Redesigning a minibinder for an actinomycete glyoxalase

The target is a glyoxalase from Actinomycetes, or possibly one domain of it.

Target sequence: MRLHHIQISMPCGQEAEARRFYAEALGLQEVEKPPSLSGRGGCWFRAYDGDVITAEIHLGVEDPFAAAKKAHPGLVCGTTEELVSVAWRIERNGYDVSWVERDTFEGYARFHARDGFGNRVEVMTPRTETAEELSR

Starting minibinder, 85 residues: SKKKHKRKVKKSIRKAKRLIRALKEAGVTNDSEGGITLEFLDDWEEYLDKFDELADAGDIDEDADYVLNLMLVILERNLRKVEAQ

A model of the two together, with the target as the first chain:
Amino acid sequence: MRLHHIQISMPCGQEAEARRFYAEALGLQEVEKPPSLSGRGGCWFRAYDGDVITAEIHLGVEDPFAAAKKAHPGLVCGTTEELVSVAWRIERNGYDVSWVERDTFEGYARFHARDGFGNRVEVMTPRTETAEELSR
Amino acid sequence: SKKKHKRKVKKSIRKAKRLIRALKEAGVTNDSEGGITLEFLDDWEEYLDKFDELADAGDIDEDADYVLNLMLVILERNLRKVEAQ
């Protein structure tokens, strides 16, 4: 069994803001929704490794909107270089990035960010031997 | 002390910038193998400028210290890799 996608909530009519965070800042690729769902609002995003889909996030409209307090996606990136670069791109695009929990998940380095709606996103990478001492 | 911490942070920023220059001079491109690219190095120079501003303002926190040290480890590792080839 593999995770196919995660659905998270967004406010009605805020697709441009979702794209600014999930595509421009986070670096996911937007994909077209199936025609049967095109009238519902929202937008879908994928991560790839080559031609392989590795993650999929569906932003769905919820009215009234409230960001989840704890529920969030966790994404794995391939290298520590990418982790730092993604964190800076998110921050440079005006979103909050937190490293407070960088060391609290054994075997990983990680940060958390919030999208424009207050939804949390976690990004992590396995620690390598060359970065190991900074995590302790 | 705040002055001692600022001095350490400034020294680390200068070292990171020197490592970035060395990697660029070694011929890192956007197609380089091993994870670090010219685009990452350009982004990281911008990030280091942000750290420099924060250090001048006395606003370097534990998160910034962590990220700066992580960048140094990554840059040193990548330079050693390039020099070994």

The target's site includes a helix bearing E81, V84, S85, W88, E91 and R92, a loop bearing W99 and R102, and the tail from R127 to R136. The binder faced it mainly with its second and third helices. All structures were modelled, and every verdict on binding came from a prediction rather than a measurement. Below, residues are the binder's unless assigned to the target.

Trial 1 made W44→L and V67→F. W44 had rested on target E81 and V84 and hydrogen-bonded to target S85, while V67 touched target W99. The variant ranked below the starting design in predicted binding. F67 added target V84, but L44 only grazed that residue, suggesting leucine was too small to replace the ring.

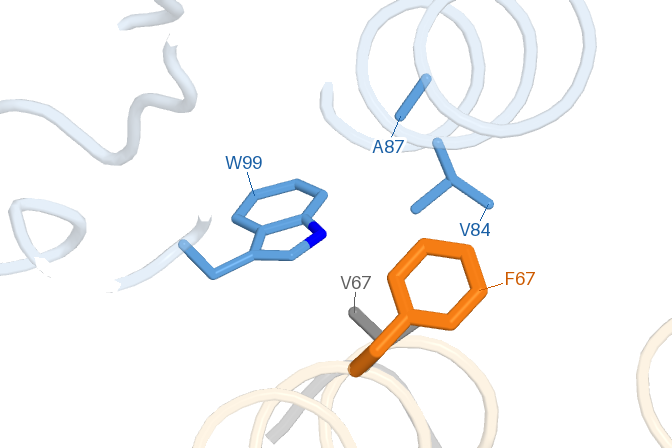
V67→F beside target V84, A87 and W99, with the old side chain gray, the new one orange and target residues blue. Here and below, any dashes link polar atoms that lie close in one sampled model; the text goes by what most predictions agree on, which may be fewer bonds.

Trial 2 made K8→R and E83→R, where neither residue had steady target contact. The predicted call was enhanced binding, and both were kept. The arginines made no lasting contact either, and although packing shifted along the third helix, the contacts do not explain the gain.

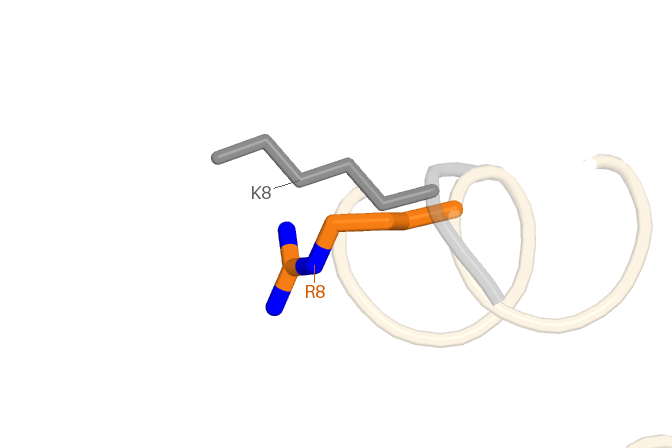
K8→R, with no target residue close enough to draw.

Trial 3 paired S1→G, away from the interface, with W44→Y, at the ring against target E81, V84 and S85. In the model, this variant seemed to bind more strongly than the best design so far, and both were carried forward. Y44 packed on all three and hydrogen-bonded to the backbone of target E81. A ring with a polar tip plausibly suits this partly polar patch, though neither substitution was tested alone.

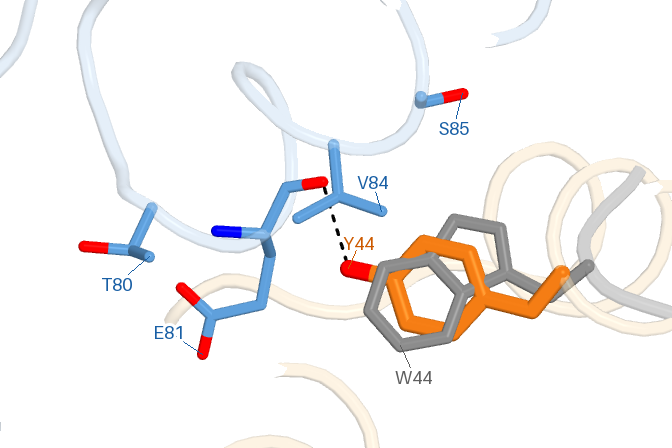
W44→Y beside target T80, E81, V84 and S85.

Trial 4 made Y44→N, replacing that tyrosine, and Y66→Q. Y66 had packed on target W99, R102 and L134 and hydrogen-bonded to target R127. The binder was now predicted to bind much less readily. N44 scarcely reached target V84, and Q66 engaged only target R102. Small polar groups probably could not replace the rings' broad surfaces.

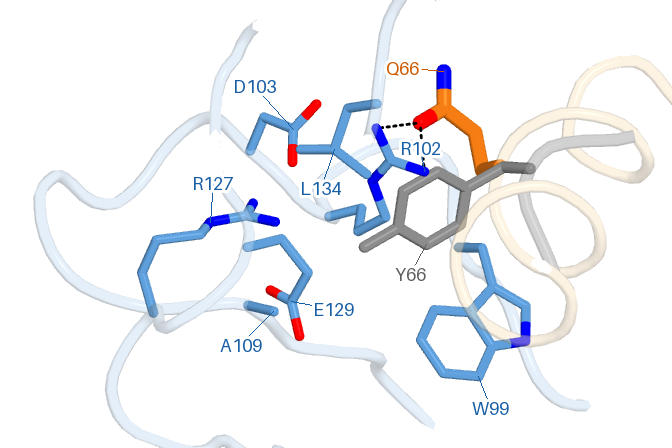
Y66→Q near target W99, R102, R127 and L134.

Trial 5 made N69→L and L70→F. N69 had hydrogen-bonded to the backbone of target L134, and L70 sat among target T80, V84, E129 and L134. In short, the prediction was far worse. L69 kept only packing. F70 reached toward target W99, R102 and A109, but D63 lost its salt bridge to target R102, so the ring may have crowded its neighbors.

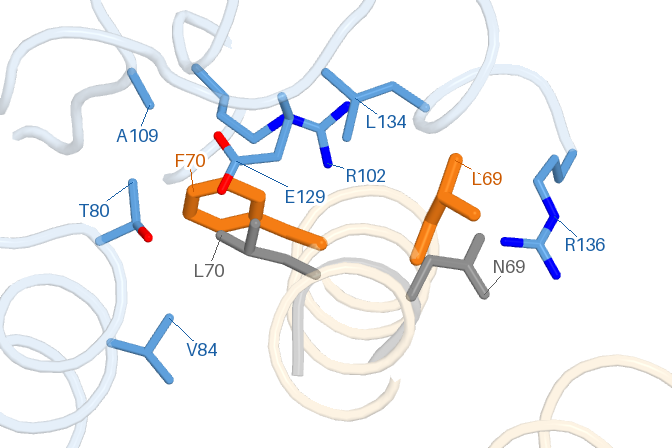
L70→F and N69→L near target T80, V84, R102 and L134.

Trial 6 paired L70→F, in that same pocket, with D43→E. D43 had hydrogen-bonded to target S85 and packed on target S85 and W88. The variant ranked far below the best design so far in predicted binding. E43 kept only the hydrogen bond, while I36 and F40 lost packing. Two poor results cast suspicion on F70 without isolating it.

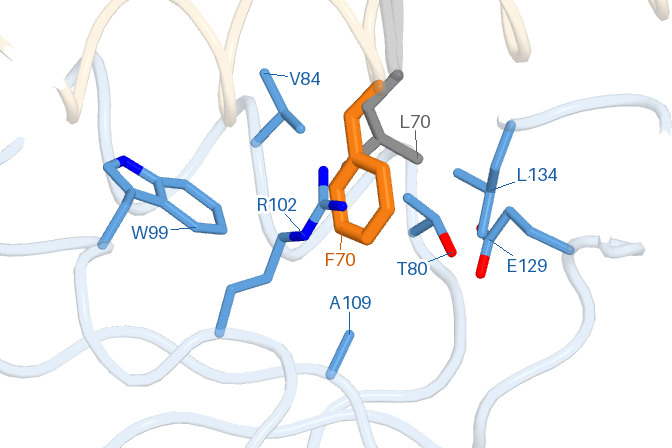
L70→F among target T80, V84, W99, R102 and L134.

Trial 7 made D43→L and E46→W. D43 had bonded to target S85, while E46 hydrogen-bonded to target W88 and formed a salt bridge with target R92. The predicted call was sharply reduced binding. Both replacements packed on target R92, but those polar bonds vanished. This edge probably favors acidic partners over hydrophobic bulk.

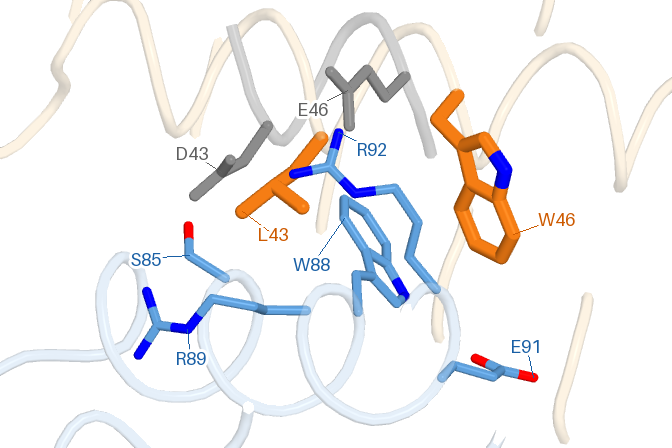
D43→L and E46→W beside target S85, W88 and R92.

Trial 8 made I36→L and Y47→E. I36 had touched target E81, while Y47 lay on target V84 and W88 and hydrogen-bonded to target E91. Predicted binding appeared much weaker, and no reliable pose emerged. One possible cause was trading a ring for a negative charge near target E91.

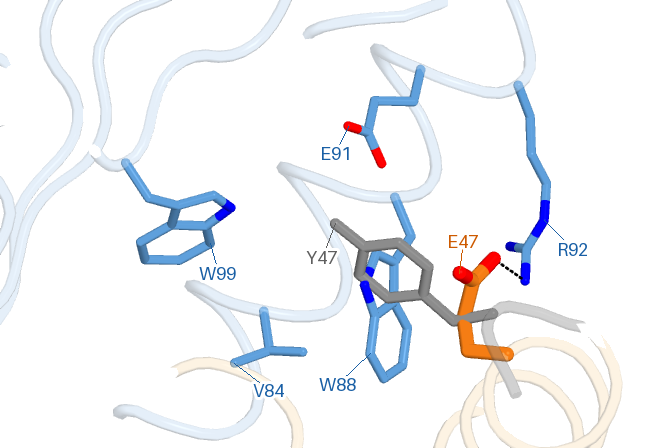
Y47→E with target V84, W88 and E91.

Trial 9 made Y47→F, at the same tyrosine, and I74→V, where isoleucine packed on target T80 and E81. The binder was now expected to bind less readily. Both kept their packing partners, but F47 had no hydroxyl for target E91, and M71 slipped off target V84. The missing hydrogen bond or the shorter valine could be responsible.

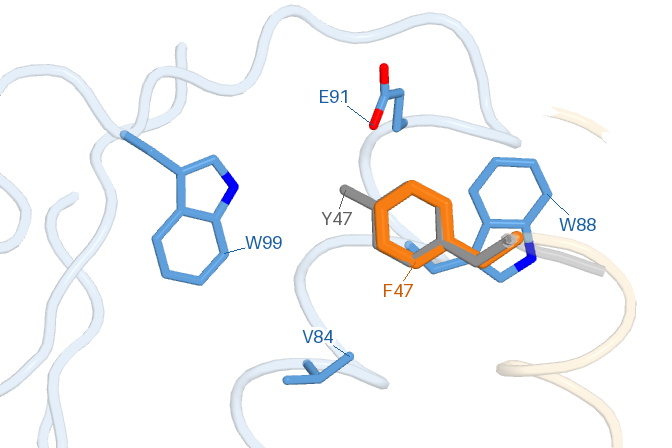
Y47→F beside target V84, W88 and E91.

Trial 10 made Y44→A, removing the ring from target E81, V84 and S85, and E76→Q, neutralizing a salt-bridge partner of target R136. The forecast, briefly, was much worse. A44, F40, V67 and M71 now touched target W88, and Q76 only brushed target R136. The binder may have resettled to fill the gap left by the ring.

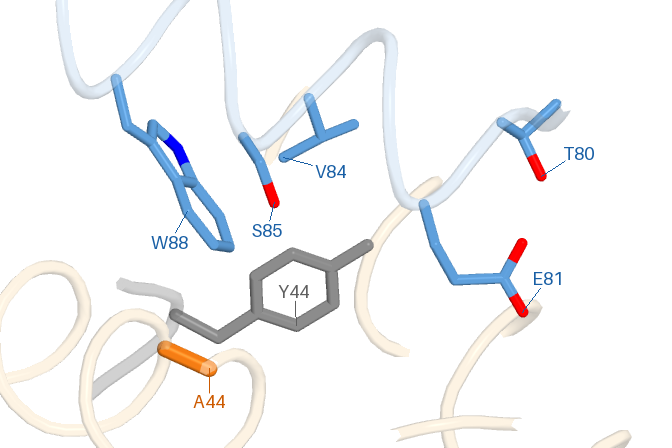
Y44→A near target E81, V84, S85 and W88.

Trial 11 made E46→F and N78→G. E46 had bonded to target W88 and R92, and N78 to target E81. The variant ranked far below the best design so far in predicted binding. Its placement was too uncertain to read contacts, but neither replacement side chain can form those bonds, and glycine tends to loosen helices.

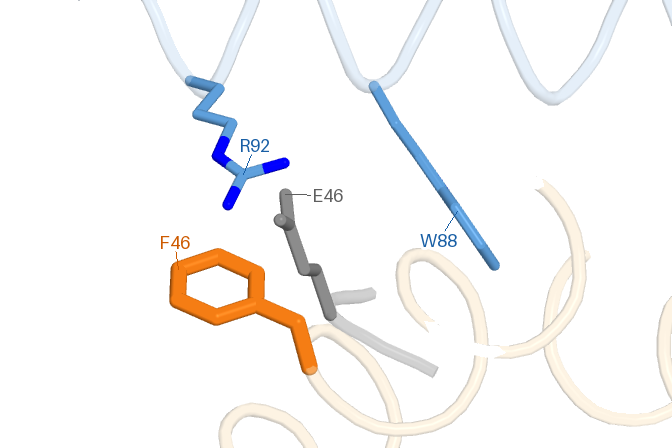
E46→F with target W88 and R92.

Trial 12 made D63→L and I74→S. D63 had hydrogen-bonded to the backbone of target W99 and formed a salt bridge with target R102, while I74 rested on target T80 and E81. The predicted call was greatly reduced binding. The pose shifted, leaving L63 merely packed on target R102 and S74 grazing target E91 and D96. Losing both a charge pair and a hydrophobic contact probably unseated the helix.

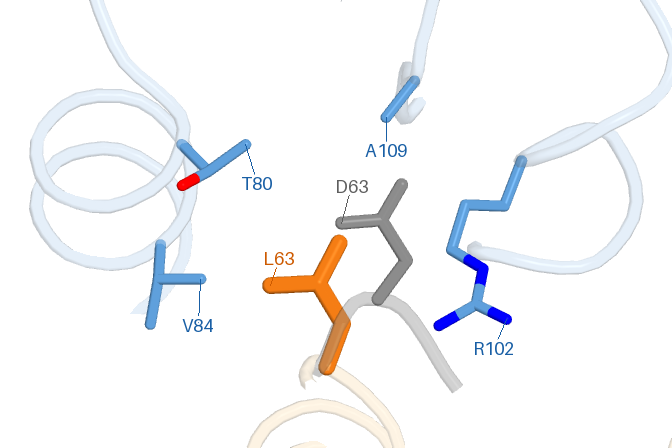
D63→L near target T80, V84, R102 and A109, with the old binder laid onto the new pose.

Trial 13 made E62→A and M71→I. E62 had only skimmed target R102, and M71 packed on target V84. In the model, the variant seemed to bind more strongly, and both were kept. Their own contacts were unchanged, while K50 gained a salt bridge with target E91. The stiffer isoleucine or helix-favoring alanine may have improved the fit indirectly.

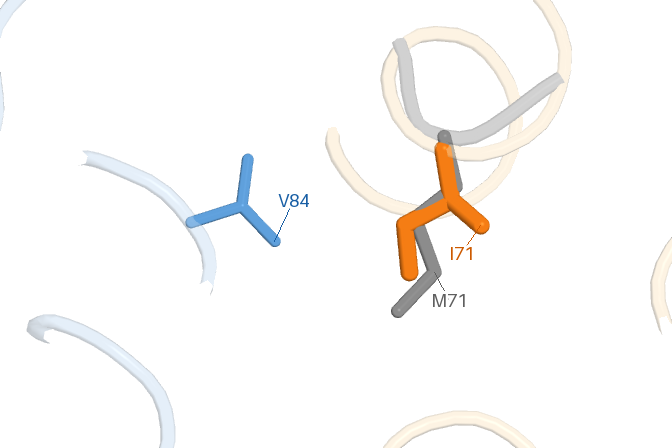
M71→I beside target V84.

Trial 14 made Y44→F and Y66→F. Y44 had bonded to the backbone of target E81, and Y66 packed on target W99, R102 and L134. The binder was now predicted to bind less readily. F44 lost that bond and its contact with target S85, and F66 lost target L134. At least one of the hydroxyls apparently mattered.

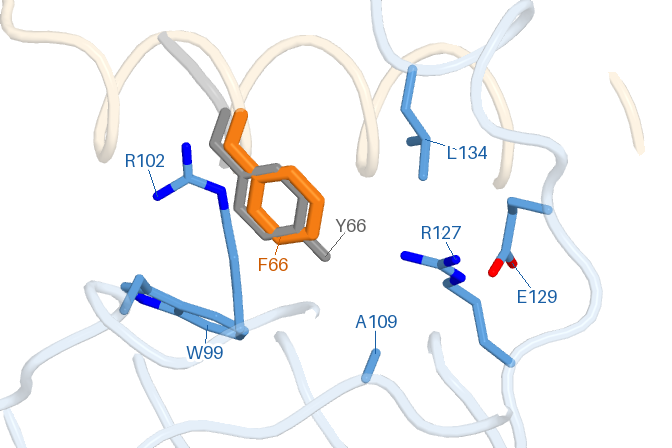
Y66→F near target W99, R102, R127 and L134.

Trial 15 made Y44→V, again at the ring on the target helix, and R77→H. R77 had hydrogen-bonded to target T128 and formed a salt bridge with target E133. Summed up, the prediction was far worse. Neither replacement held a steady contact, probably because both were too short, and histidine is usually uncharged.

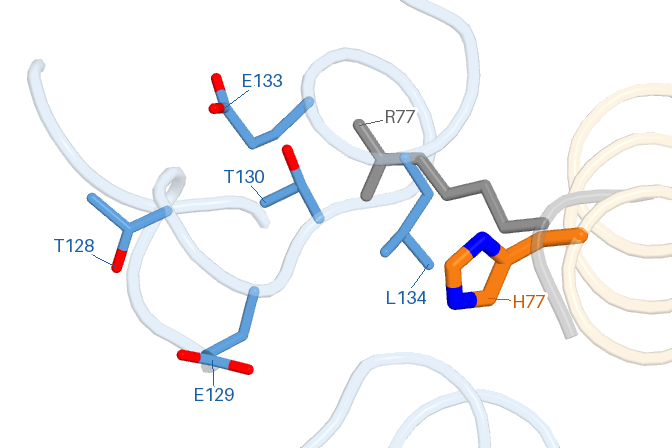
R77→H near target T128, E129 and E133.

Trial 16 made Y47→I and K50→Y. Both old residues had packed on target W88 and bonded to target E91. The variant ranked below the best design so far in predicted binding. The replacements touched only target W88, suggesting that covering the tryptophan was not enough without partners for the glutamate.

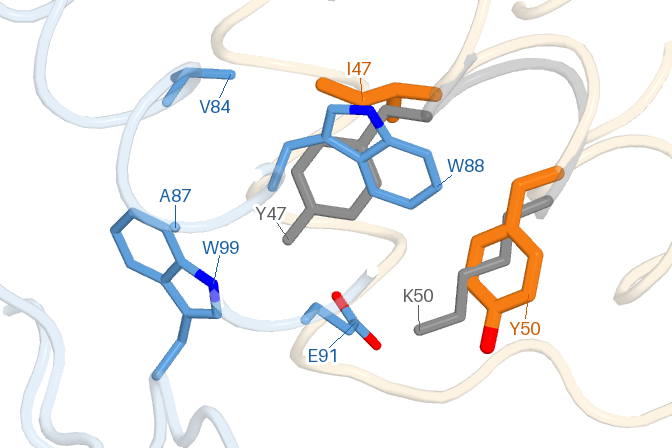
Y47→I and K50→Y beside target V84, W88 and E91.

Trial 17 made D43→Y and I74→Y. D43 had sat against target S85 and W88, and I74 against target T80, E81 and V84. The predicted call was much reduced binding, with no dependable pose. The rings may have been too bulky for these spots.

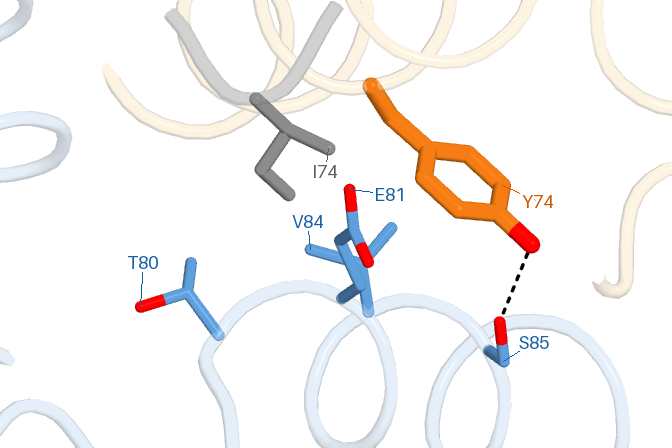
I74→Y with target T80, E81, V84 and S85.

Trial 18 made K50→P and I74→N. K50 had engaged target W88 and E91, and I74 target T80, E81 and V84. Predicted binding appeared far weaker, and the model could not place the binder with confidence. Proline may have disrupted the second helix, while asparagine put a polar group into a hydrophobic contact.

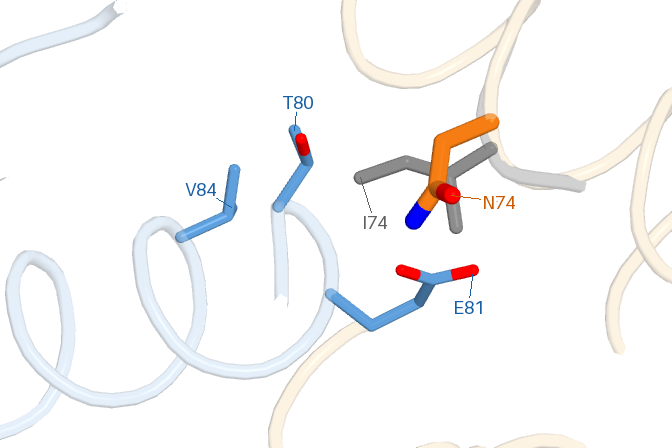
I74→N with target T80, E81 and V84, the variant laid onto the earlier design's pose.

The best design overall came from trial 13 and carried S1→G, K8→R, W44→Y, E62→A, M71→I and E83→R. It ranked far above the start in predicted binding, with a confidently modelled interface.

Final sequence: GKKKHKRRVKKSIRKAKRLIRALKEAGVTNDSEGGITLEFLDDYEEYLDKFDELADAGDIDADADYVLNLILVILERNLRKVRAQ

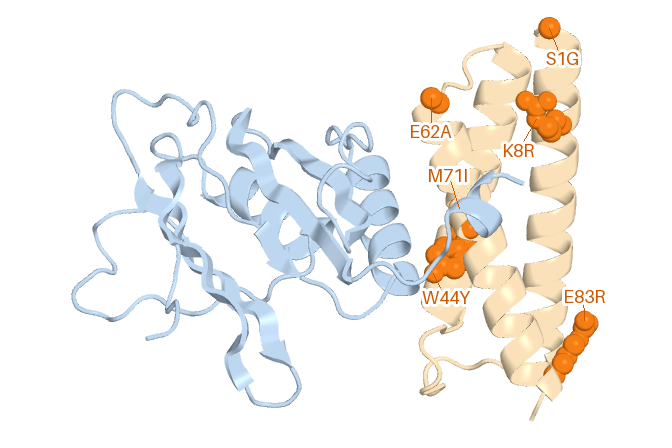
The final complex, with the target pale blue, the binder pale orange and side chains that differ from the start as orange spheres.

For this target, the predictions favor hydrophobic packing around its V84, bordered by matched polar groups, though paired substitutions leave individual credit uncertain. On the binder, they favor tyrosines at 44, 47 and 66, facing target E81, W88 and W99 respectively, and medium aliphatic side chains at 70, 71 and 74. Around these, they favor D43 for target S85, acidic E46, D63 and E76 for target R92, R102 and R136, and basic K50 and R77 for target E91 and E133. They weigh against shrinking the tyrosines or removing their hydroxyls, putting rings at 70 or 74, making 74 polar, trading salt bridges for hydrophobic bulk, and placing proline or glycine in the contact helices.